# Side-chain mutations in a minibinder against a SnoaL-like domain protein

## The starting design and its pose

The starting design was an 81-residue helical minibinder directed at a SnoaL-like domain protein from Bacteroidota. All structures and outcomes described here were predicted by a model and have not been verified by experiment.

Target sequence: MLKIQKNNTPKKESITINNQNTMDLTKISNPTVKNAIEALQANDKNAWYAFFTDDVTFTDDGRTMNFKSFFDNAFNHKEKFLTIDQVDNDGKNITGNFYAGQWGTFKVFFNFHQQADGKFNRLDIGQAR

Starting binder sequence: EEEEEEEEEEERLIQQIKRILPMIHYAIQEGDEELYLYQRRRLYRRIRELAKVAENPEERLEMLRRLAEEMGLDEVLELFD

In silico complex, binder last:
């Protein structure tokens, strides 16, 4: 009788609901870009940074910004894509709706620039139309 | 027809303002004065445009002013007045 209390309400909600944040990334044809986006979606900043060169350059709406400062903030606020709407340039140009924390949701682009060894030496992001 | 085009322009301007504010927040955080001044001028122009096209400009600008205030962007609050 008293043993049935073990499976009360709290445990069920935390597991099932959160796992639904895994979104369909099959549109991303570039495997390195796909893996980088997976790291972003999983809020795994160390995995994310590992895809980039140490001297990566970064722009937001055409303005040069500090890559690590920007993404440390983004990971602290669990910023991530909510949809992947379009993929171009051999899987390196991603467009989708992006959750930016308290600032809200924006349609954005992430344009990855990949060097021969597969790492990214530049990332350009910004608001898409 | 004209009403629909103005509503699309209004929504686009609101989204642009919401996008500029975090860039100002970043610029202040990093001490990047050049980025701050650039984004502040963009913000001002977008606020003026929104005031021209919005059906209820006072309501829209107050909403955006509150967002800026909640995020600690006191330096830009006067632009919404």

Helix 1 of the binder ran across a site made of strands, loops and a short stretch of helix. Its Arg19 formed a salt bridge with target Asp60 and lay against target Phe106, while its Met23 rested on target Asp60 and Met65. Further along, binder Tyr26 packed against target Met65 and hydrogen-bonded to the backbone of target Asn66, and binder Glu30 hydrogen-bonded to target Ser69.

From helix 2, Leu35 and Tyr38 leaned on target Arg63. Target Trp103 was surrounded by binder Leu21, Pro22 and His25 of helix 1, Leu67 and Met71 of helix 3, and Leu73 of the following loop. Met71 also reached target Gln102.

Each variant was made from, and compared with, the best design so far, called the template.

## The rim of the Trp103 site

The first variant combined binder mutations Arg48 to Lys and Met71 to Gly, and the predicted effect on binding was favorable. Position 48, in helix 2, made no lasting contact with the target as either residue. Met71 had lain against target Gln102 and Trp103, which the glycine only grazed. The methionine's packing was thus apparently dispensable, but the contacts did not explain the gain, and neither mutation could be credited alone. Both entered the template.

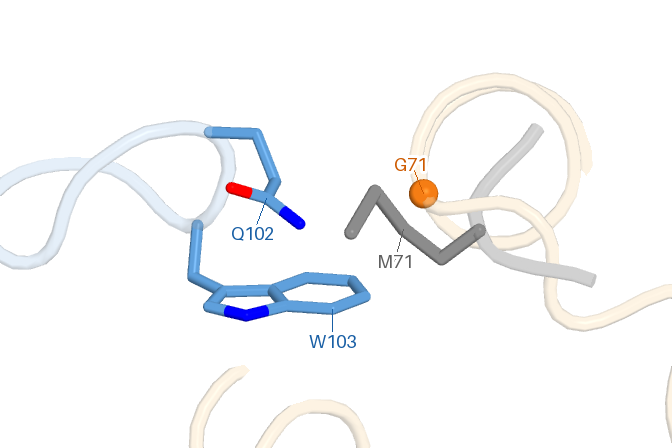
Binder Met71 to Gly beside target Gln102 and Trp103, with the old side chain in gray, the new one in orange and target residues in blue. Here and below, any dashes link polar atoms that lie close in one sampled model; the discussion ignores those that don't recur across predictions.

## Helix 1 and its neighbors along the Asp60 to Ser69 segment

Per the model, binding moved downward after binder Met23 to Arg. The methionine had rested on target Asp60 and Met65. The arginine formed salt bridges with target Asp60 and Asp61 but left Met65, and binder Leu35 lost its hold on target Arg63. Pairing opposite charges was not enough here, perhaps because a partly enclosed charge is costly to strip of water and displaces useful nonpolar packing. Met23 was retained.

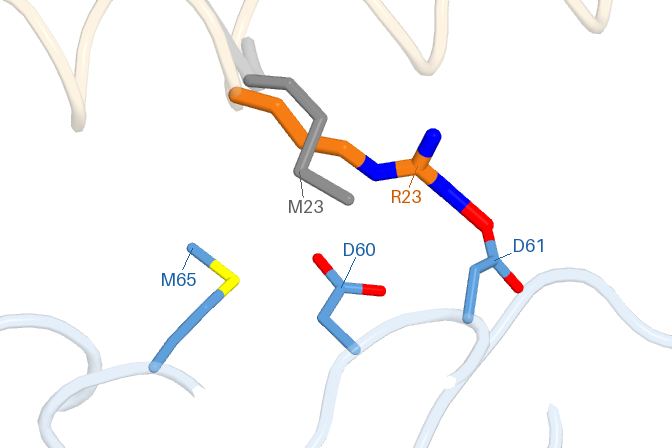
Binder Met23 to Arg, with target Asp60, Asp61 and Met65.

Tyr26 to Glu together with Leu35 to Ala yielded a binder predicted to grip the target far less firmly than the template. The model could not place it with confidence, so its contacts were unknown. The mutations removed the aromatic ring that had lain on target Met65, the residue's hydrogen-bonding hydroxyl, and most of the side chain that had met target Arg63. Either position could have been responsible, and the pair was discarded.

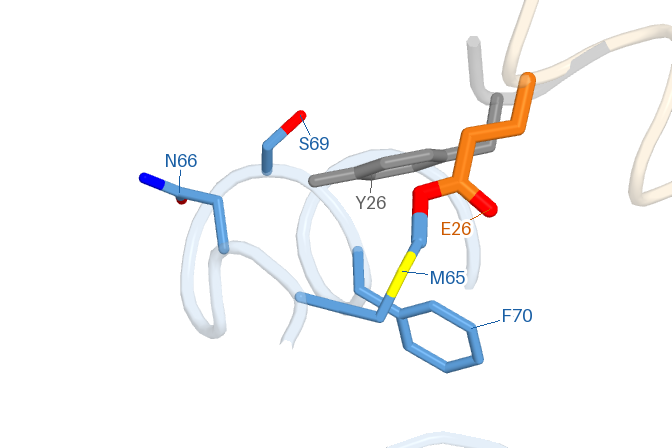
Binder Tyr26 to Glu, with target Met65, Asn66, Ser69 and Phe70.

When it came to binder Arg19 to Glu, modelled binding got worse. In the template, the arginine bridged to target Asp60 and Asp61 and lay against target Phe106 and Gln127. The glutamate kept only Gln127, to which it formed a hydrogen bond. Reversing the charge beside these aspartates probably turned attraction into repulsion, so the template kept Arg19.

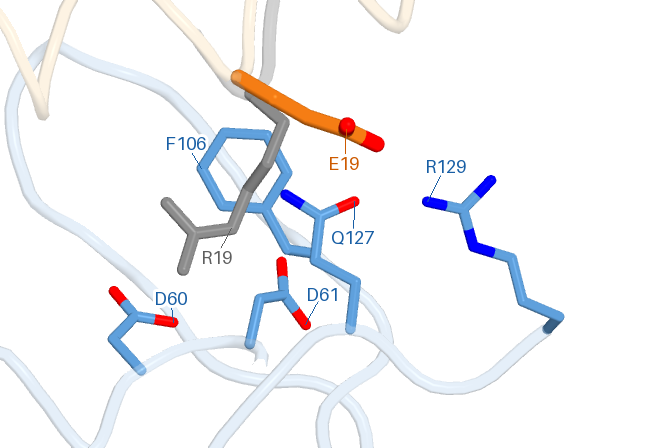
Binder Arg19 to Glu, with target Asp60, Asp61, Phe106, Gln127 and Arg129.

The model estimated that Arg19 to Ala, made with Glu30 to Asp, greatly diminished binding. No reliable pose emerged. Alanine offered neither a charge for the target's aspartates nor the length to reach its Phe106, and the shorter aspartate at binder position 30 may have fallen short of target Ser69. The result was consistent with a need for Arg19, although the two effects were not separated. Neither mutation was kept.

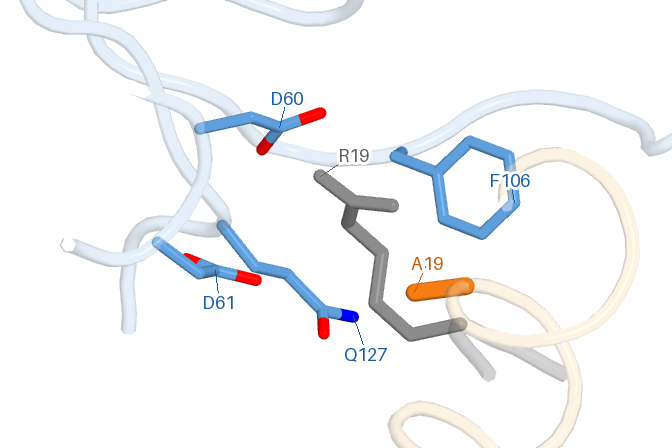
Binder Arg19 to Ala, with target Asp60, Asp61, Phe106 and Gln127.

Carrying Glu30 to Leu and Tyr38 to Leu, the binder was severely impaired in predicted binding. Its position on the target was again uncertain. A leucine side chain could not reproduce the hydrogen bond from Glu30 to target Ser69, and at position 38 it offered neither an aromatic face nor a polar group to target Arg63. Greasy side chains may have suited these polar partners poorly, and the template stood.

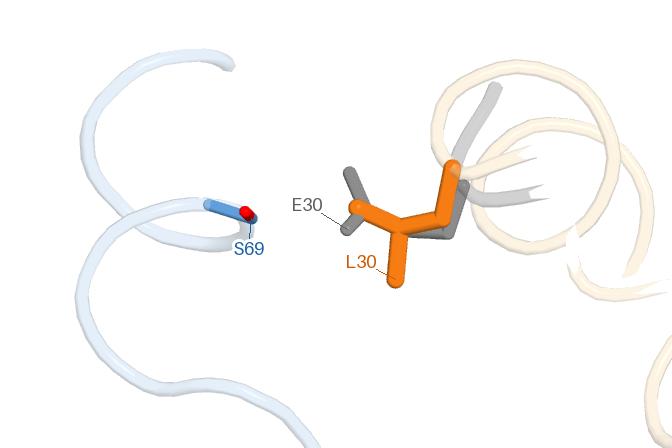
Binder Glu30 to Leu, with target Ser69.

## The Trp103 cluster and the Arg63 loop

For binder Leu21 to Asn with Leu67 to Ala, the computed verdict on binding was unfavorable. Asn21 still lay against target Trp103, as the leucine had. Leu67, by then only brushing target Gln102 and Trp103, gave way to an alanine with no persistent contact. A polar amide is a poorer cover for an indole ring than leucine, and both mutations may also have loosened the binder's own helix packing. They were not adopted.

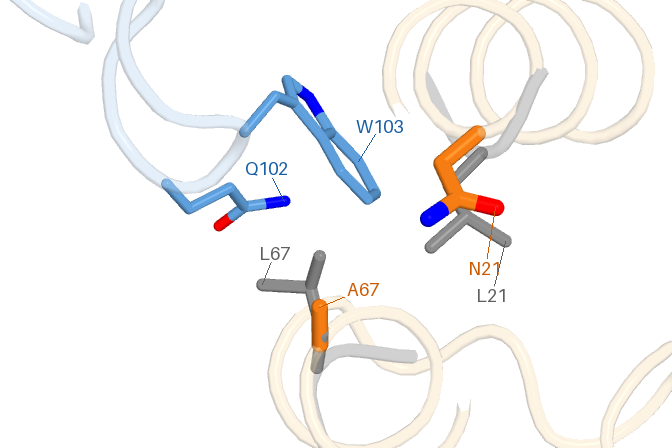
Binder Leu21 to Asn and Leu67 to Ala, with target Gln102 and Trp103.

After binder Tyr38 to Asp, modelled binding moved upward from the template. The tyrosine, on helix 2, had simply rested against target Arg63, whereas the aspartate formed a salt bridge with it. Because this mutation was made alone, the gain belonged to it, most likely through the pairing of its carboxylate with the arginine's positive charge. Asp38 was carried forward.

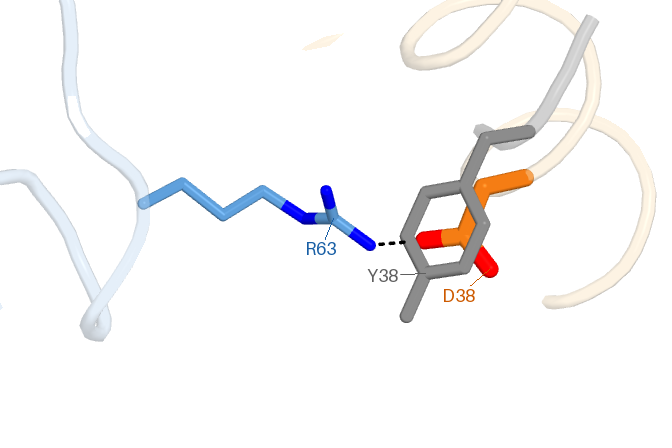
Binder Tyr38 to Asp, with target Arg63.

Asp38 to Val combined with Leu73 to Glu gave a binder expected to hold the target much less firmly. Val38 lost the salt bridge and no longer engaged target Arg63. Glu73, in the loop after helix 3, lost the packing that the leucine had made on target Trp103. Binder Leu67 settled against that tryptophan, evidently without compensating. Each mutation put mismatched chemistry opposite its partner, so both plausibly contributed, and both were dropped.

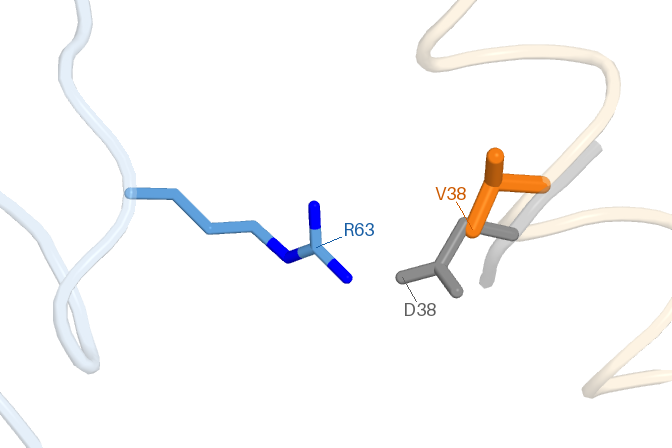
Binder Asp38 to Val, with target Arg63.

With binder Leu21 to Trp and Leu35 to Asn, predicted binding got much worse. The model found no dependable arrangement of the complex. A tryptophan may have been too bulky for the space Leu21 filled beside target Trp103, while asparagine offered less nonpolar surface to the stem of target Arg63. Neither explanation was tested separately, and both leucines stayed.

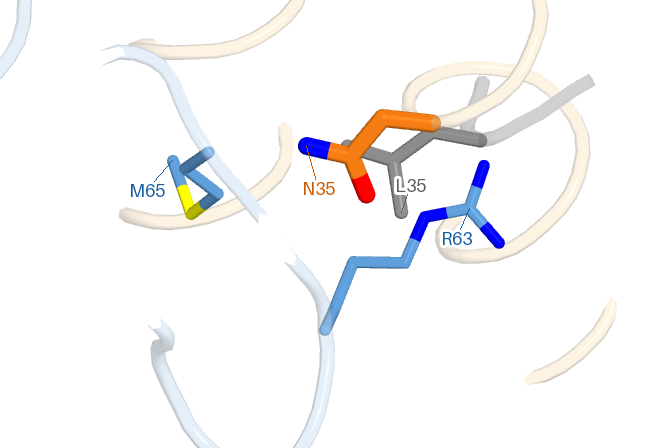
Binder Leu35 to Asn, with target Arg63 and Met65.

## Helix 1 from Gln127 to the Asn66 backbone

The model estimated that binder Arg12 to Phe and Gln15 to Ser together boosted binding. Arg12 had made no stable contact, whereas Phe12 lay against target Arg129. Gln15 had only skimmed target Thr105, Phe106 and Gln127, whereas Ser15 hydrogen-bonded to Gln127. Elsewhere, binder Met23 exchanged target Met65 for Asp61 and Arg63, and binder Arg42 gained a salt bridge with Asp61.

Replacing a positive charge near Arg129 with a ring that can stack on arginine was a plausible benefit, as was the new hydrogen bond, but their shares were unknown. Both mutations joined the template.

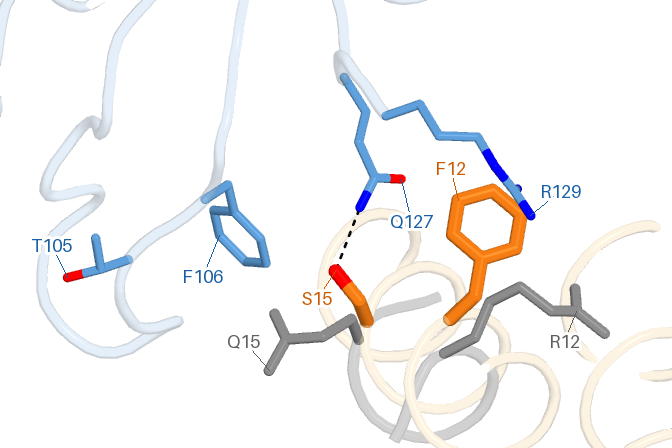
Binder Gln15 to Ser and Arg12 to Phe, with target Thr105, Phe106, Gln127 and Arg129.

Bearing Tyr26 to Phe and Leu73 to Phe, the binder was predicted to be strongly impaired. Binder Phe73 covered target Trp103 as the leucine had. Phe26 spread over target Met65, Ser69, Phe70 and Asn73, but lacked the hydrogen bond to the Asn66 backbone.

Contacts shifted along helix 1 as well. Binder Met23 returned to target Met65 from Asp61 and Arg63. At target Gln127, the Ser15 hydrogen bond gave way to packing by binder Phe12 and a backbone hydrogen bond involving binder Gln16. The variant was set aside.

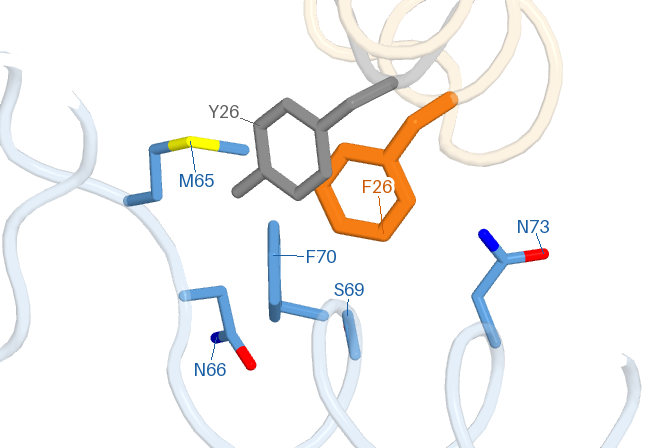
Binder Tyr26 to Phe in the variant that also carried Leu73 to Phe, with target Met65, Asn66, Ser69, Phe70 and Asn73.

For binder Tyr26 to Phe alone, the predicted verdict was strongly unfavorable. The ring made the same broader contacts and again lost the bond to the target's Asn66 backbone. Binder Glu30 let go of target Ser69, and Met23 moved back to target Met65 as before. Binder Phe12 and Arg19 picked up target Gln127 and Gly126, respectively.

Removing just the hydroxyl was therefore enough for a large predicted loss, with no need to invoke Phe73 in the preceding variant. Its hydrogen bond probably held helix 1 in register, something extra packing could not replace. Tyr26 was retained.

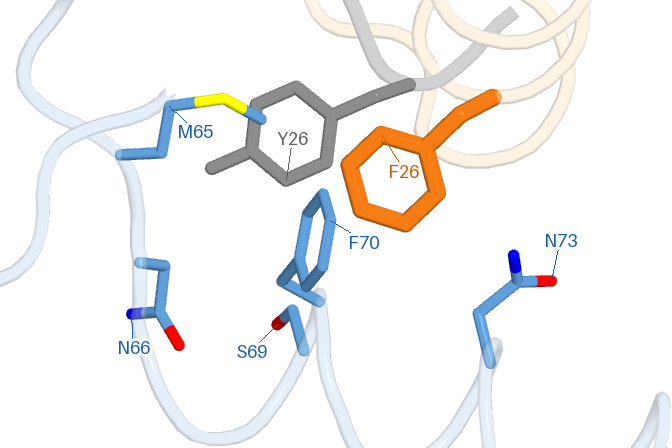
Binder Tyr26 to Phe alone, with target Met65, Asn66, Ser69, Phe70 and Asn73.

## Nonpolar packing near Asp60 and Trp103

By the model's account, binding rose with binder Met23 to Ile and Leu67 to Phe. Ile23 stayed against target Asp60 and Asp61 but gave up the methionine's contact with Arg63. Phe67 packed on target Trp103, which the leucine had scarcely reached. Better aromatic packing was an appealing explanation, although the more rigid, still nonpolar isoleucine may also have helped. Both were carried forward.

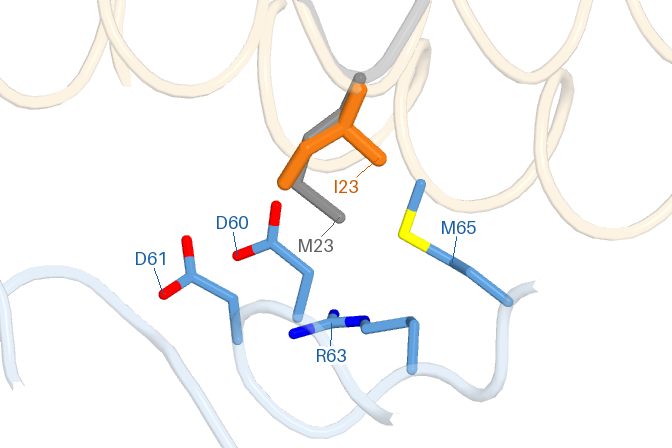
Binder Met23 to Ile, with target Asp60, Asp61, Arg63 and Met65.

Pro22 to Gly with Glu58 to Lys produced a binder predicted to grip less firmly than the template. Position 58, in helix 3, stayed clear of the target with either charge. Pro22 had sat against target Trp103, with which the glycine kept only marginal contact. Binder Ile23 left target Asp60 and Asp61, and Arg19 gained target Gly126. Binder Tyr26 traded its bond to the Asn66 backbone for packing on target Ser69 and Phe70.

Losing the rigid proline ring may have let helix 1 slip, though a role for Lys58 was not excluded. Neither mutation was kept.

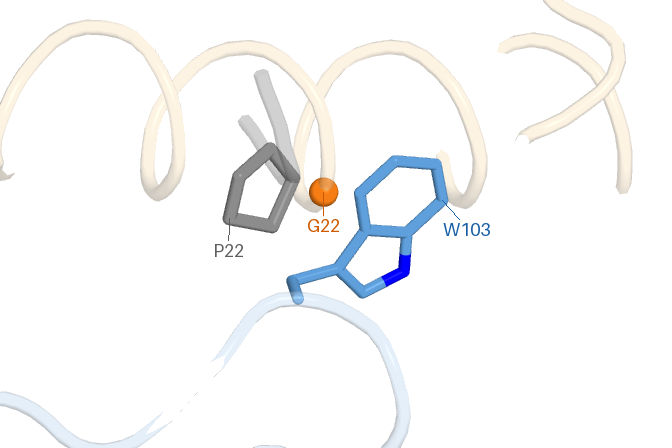
Binder Pro22 to Gly, with target Trp103.

## Charged and polar positions in and around the site

In the case of binder Arg19 to Glu with Asp38 to Glu, computed binding got far worse. The complex could not be modelled with confidence. Glu19 again put a negative charge where arginine had paired with target Asp60 and Asp61. Glu38 kept the charge suited to target Arg63, but on a longer side chain. Since Glu19 alone had already weakened predicted binding in an earlier template, the cost of Glu38, if any, remained uncertain. The template was unchanged.

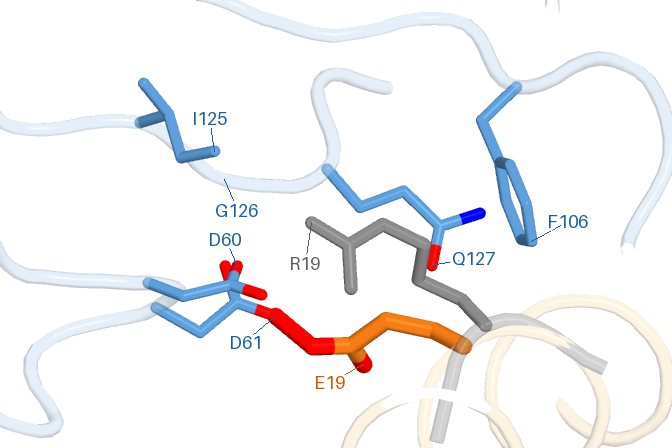
Binder Arg19 to Glu, with target Asp60, Asp61, Phe106, Ile125, Gly126 and Gln127.

The model estimated that binder Glu34 to Asp left binding about the same. This helix 2 position had no sustained contact with the target before or after. Shortening the side chain while preserving its charge presumably changed little that the target could sense, and Glu34 stayed.

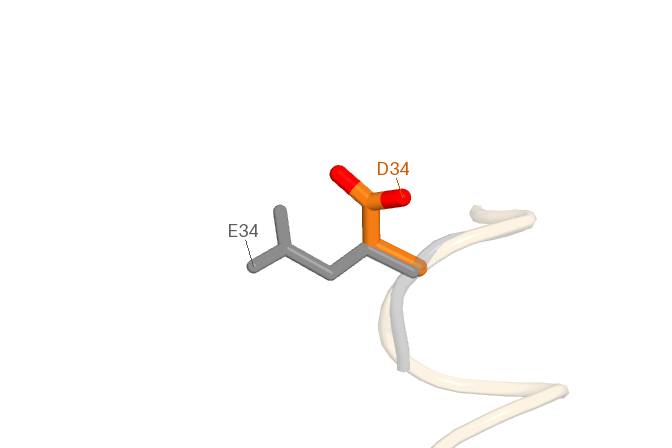
Binder Glu34 to Asp, with no target residue close enough to be drawn.

With Tyr26 to Phe and Gly71 to Gln, the binder was greatly impaired in modelled binding. No trustworthy pose was obtained. Phe26 once more lacked the hydroxyl for the target's Asn66 backbone, while Gln71 restored a long side chain where glycine had only grazed target Gln102 and Trp103. The earlier result for Phe26 alone could account for a large loss, so little could be concluded about Gln71. Neither was adopted.

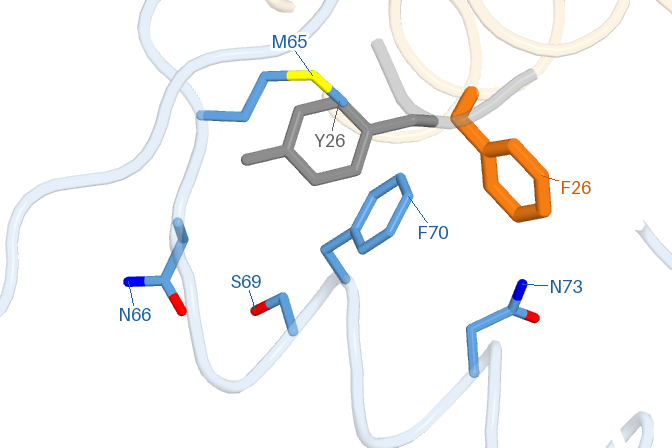
Binder Tyr26 to Phe, with the variant laid onto the earlier design's pose, beside target Met65, Asn66, Ser69, Phe70 and Asn73.

## The resulting design

The best design overall was the template established by Met23 to Ile and Leu67 to Phe. It also carried Arg12 to Phe, Gln15 to Ser, Tyr38 to Asp, Arg48 to Lys and Met71 to Gly. It was predicted to bind far better than the starting design, and its interface was modelled with confidence.

Final binder sequence: EEEEEEEEEEEFLISQIKRILPIIHYAIQEGDEELYLDQRRRLYRRIKELAKVAENPEERLEMLRRFAEEGGLDEVLELFD

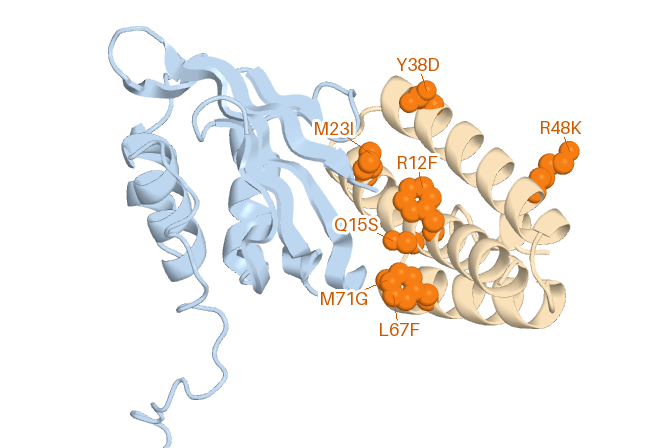
The whole final complex, with the target in pale blue, the binder in pale orange and side chains that differ from the start as orange spheres.

## What the predictions favored at this site

The clearest preferences came from single mutations. The predictions favored tyrosine at binder position 26, with its hydroxyl reaching the target's Asn66 backbone, arginine at 19 facing target Asp60 and Asp61, and aspartate at 38 facing target Arg63. Position 23 suited a nonpolar side chain better than arginine, despite the nearby acids.

Paired mutations gave less certain support for nonpolar cover of target Trp103 by binder Leu21, Pro22, Phe67 and Leu73, with no long side chain needed at 71. They likewise favored binder Phe12 against target Arg129, Ser15 at target Gln127, Glu30 at target Ser69 and Leu35 against target Arg63. Binder Lys18 on target Phe106, His25 on Trp103 and Arg42 on Asp61 completed the interface but were never varied, and Arg42 lay close to the like charge of target Arg63.

The predictions argued against removing the Tyr26 hydroxyl, reversing the charge at 19, introducing arginine at 23 and, more tentatively, placing polar side chains on target Trp103 or aliphatic ones at binder positions 30 and 38. Neither added salt bridges nor broader packing improved predicted binding when they came at the expense of the contacts that appeared to hold helix 1 in place.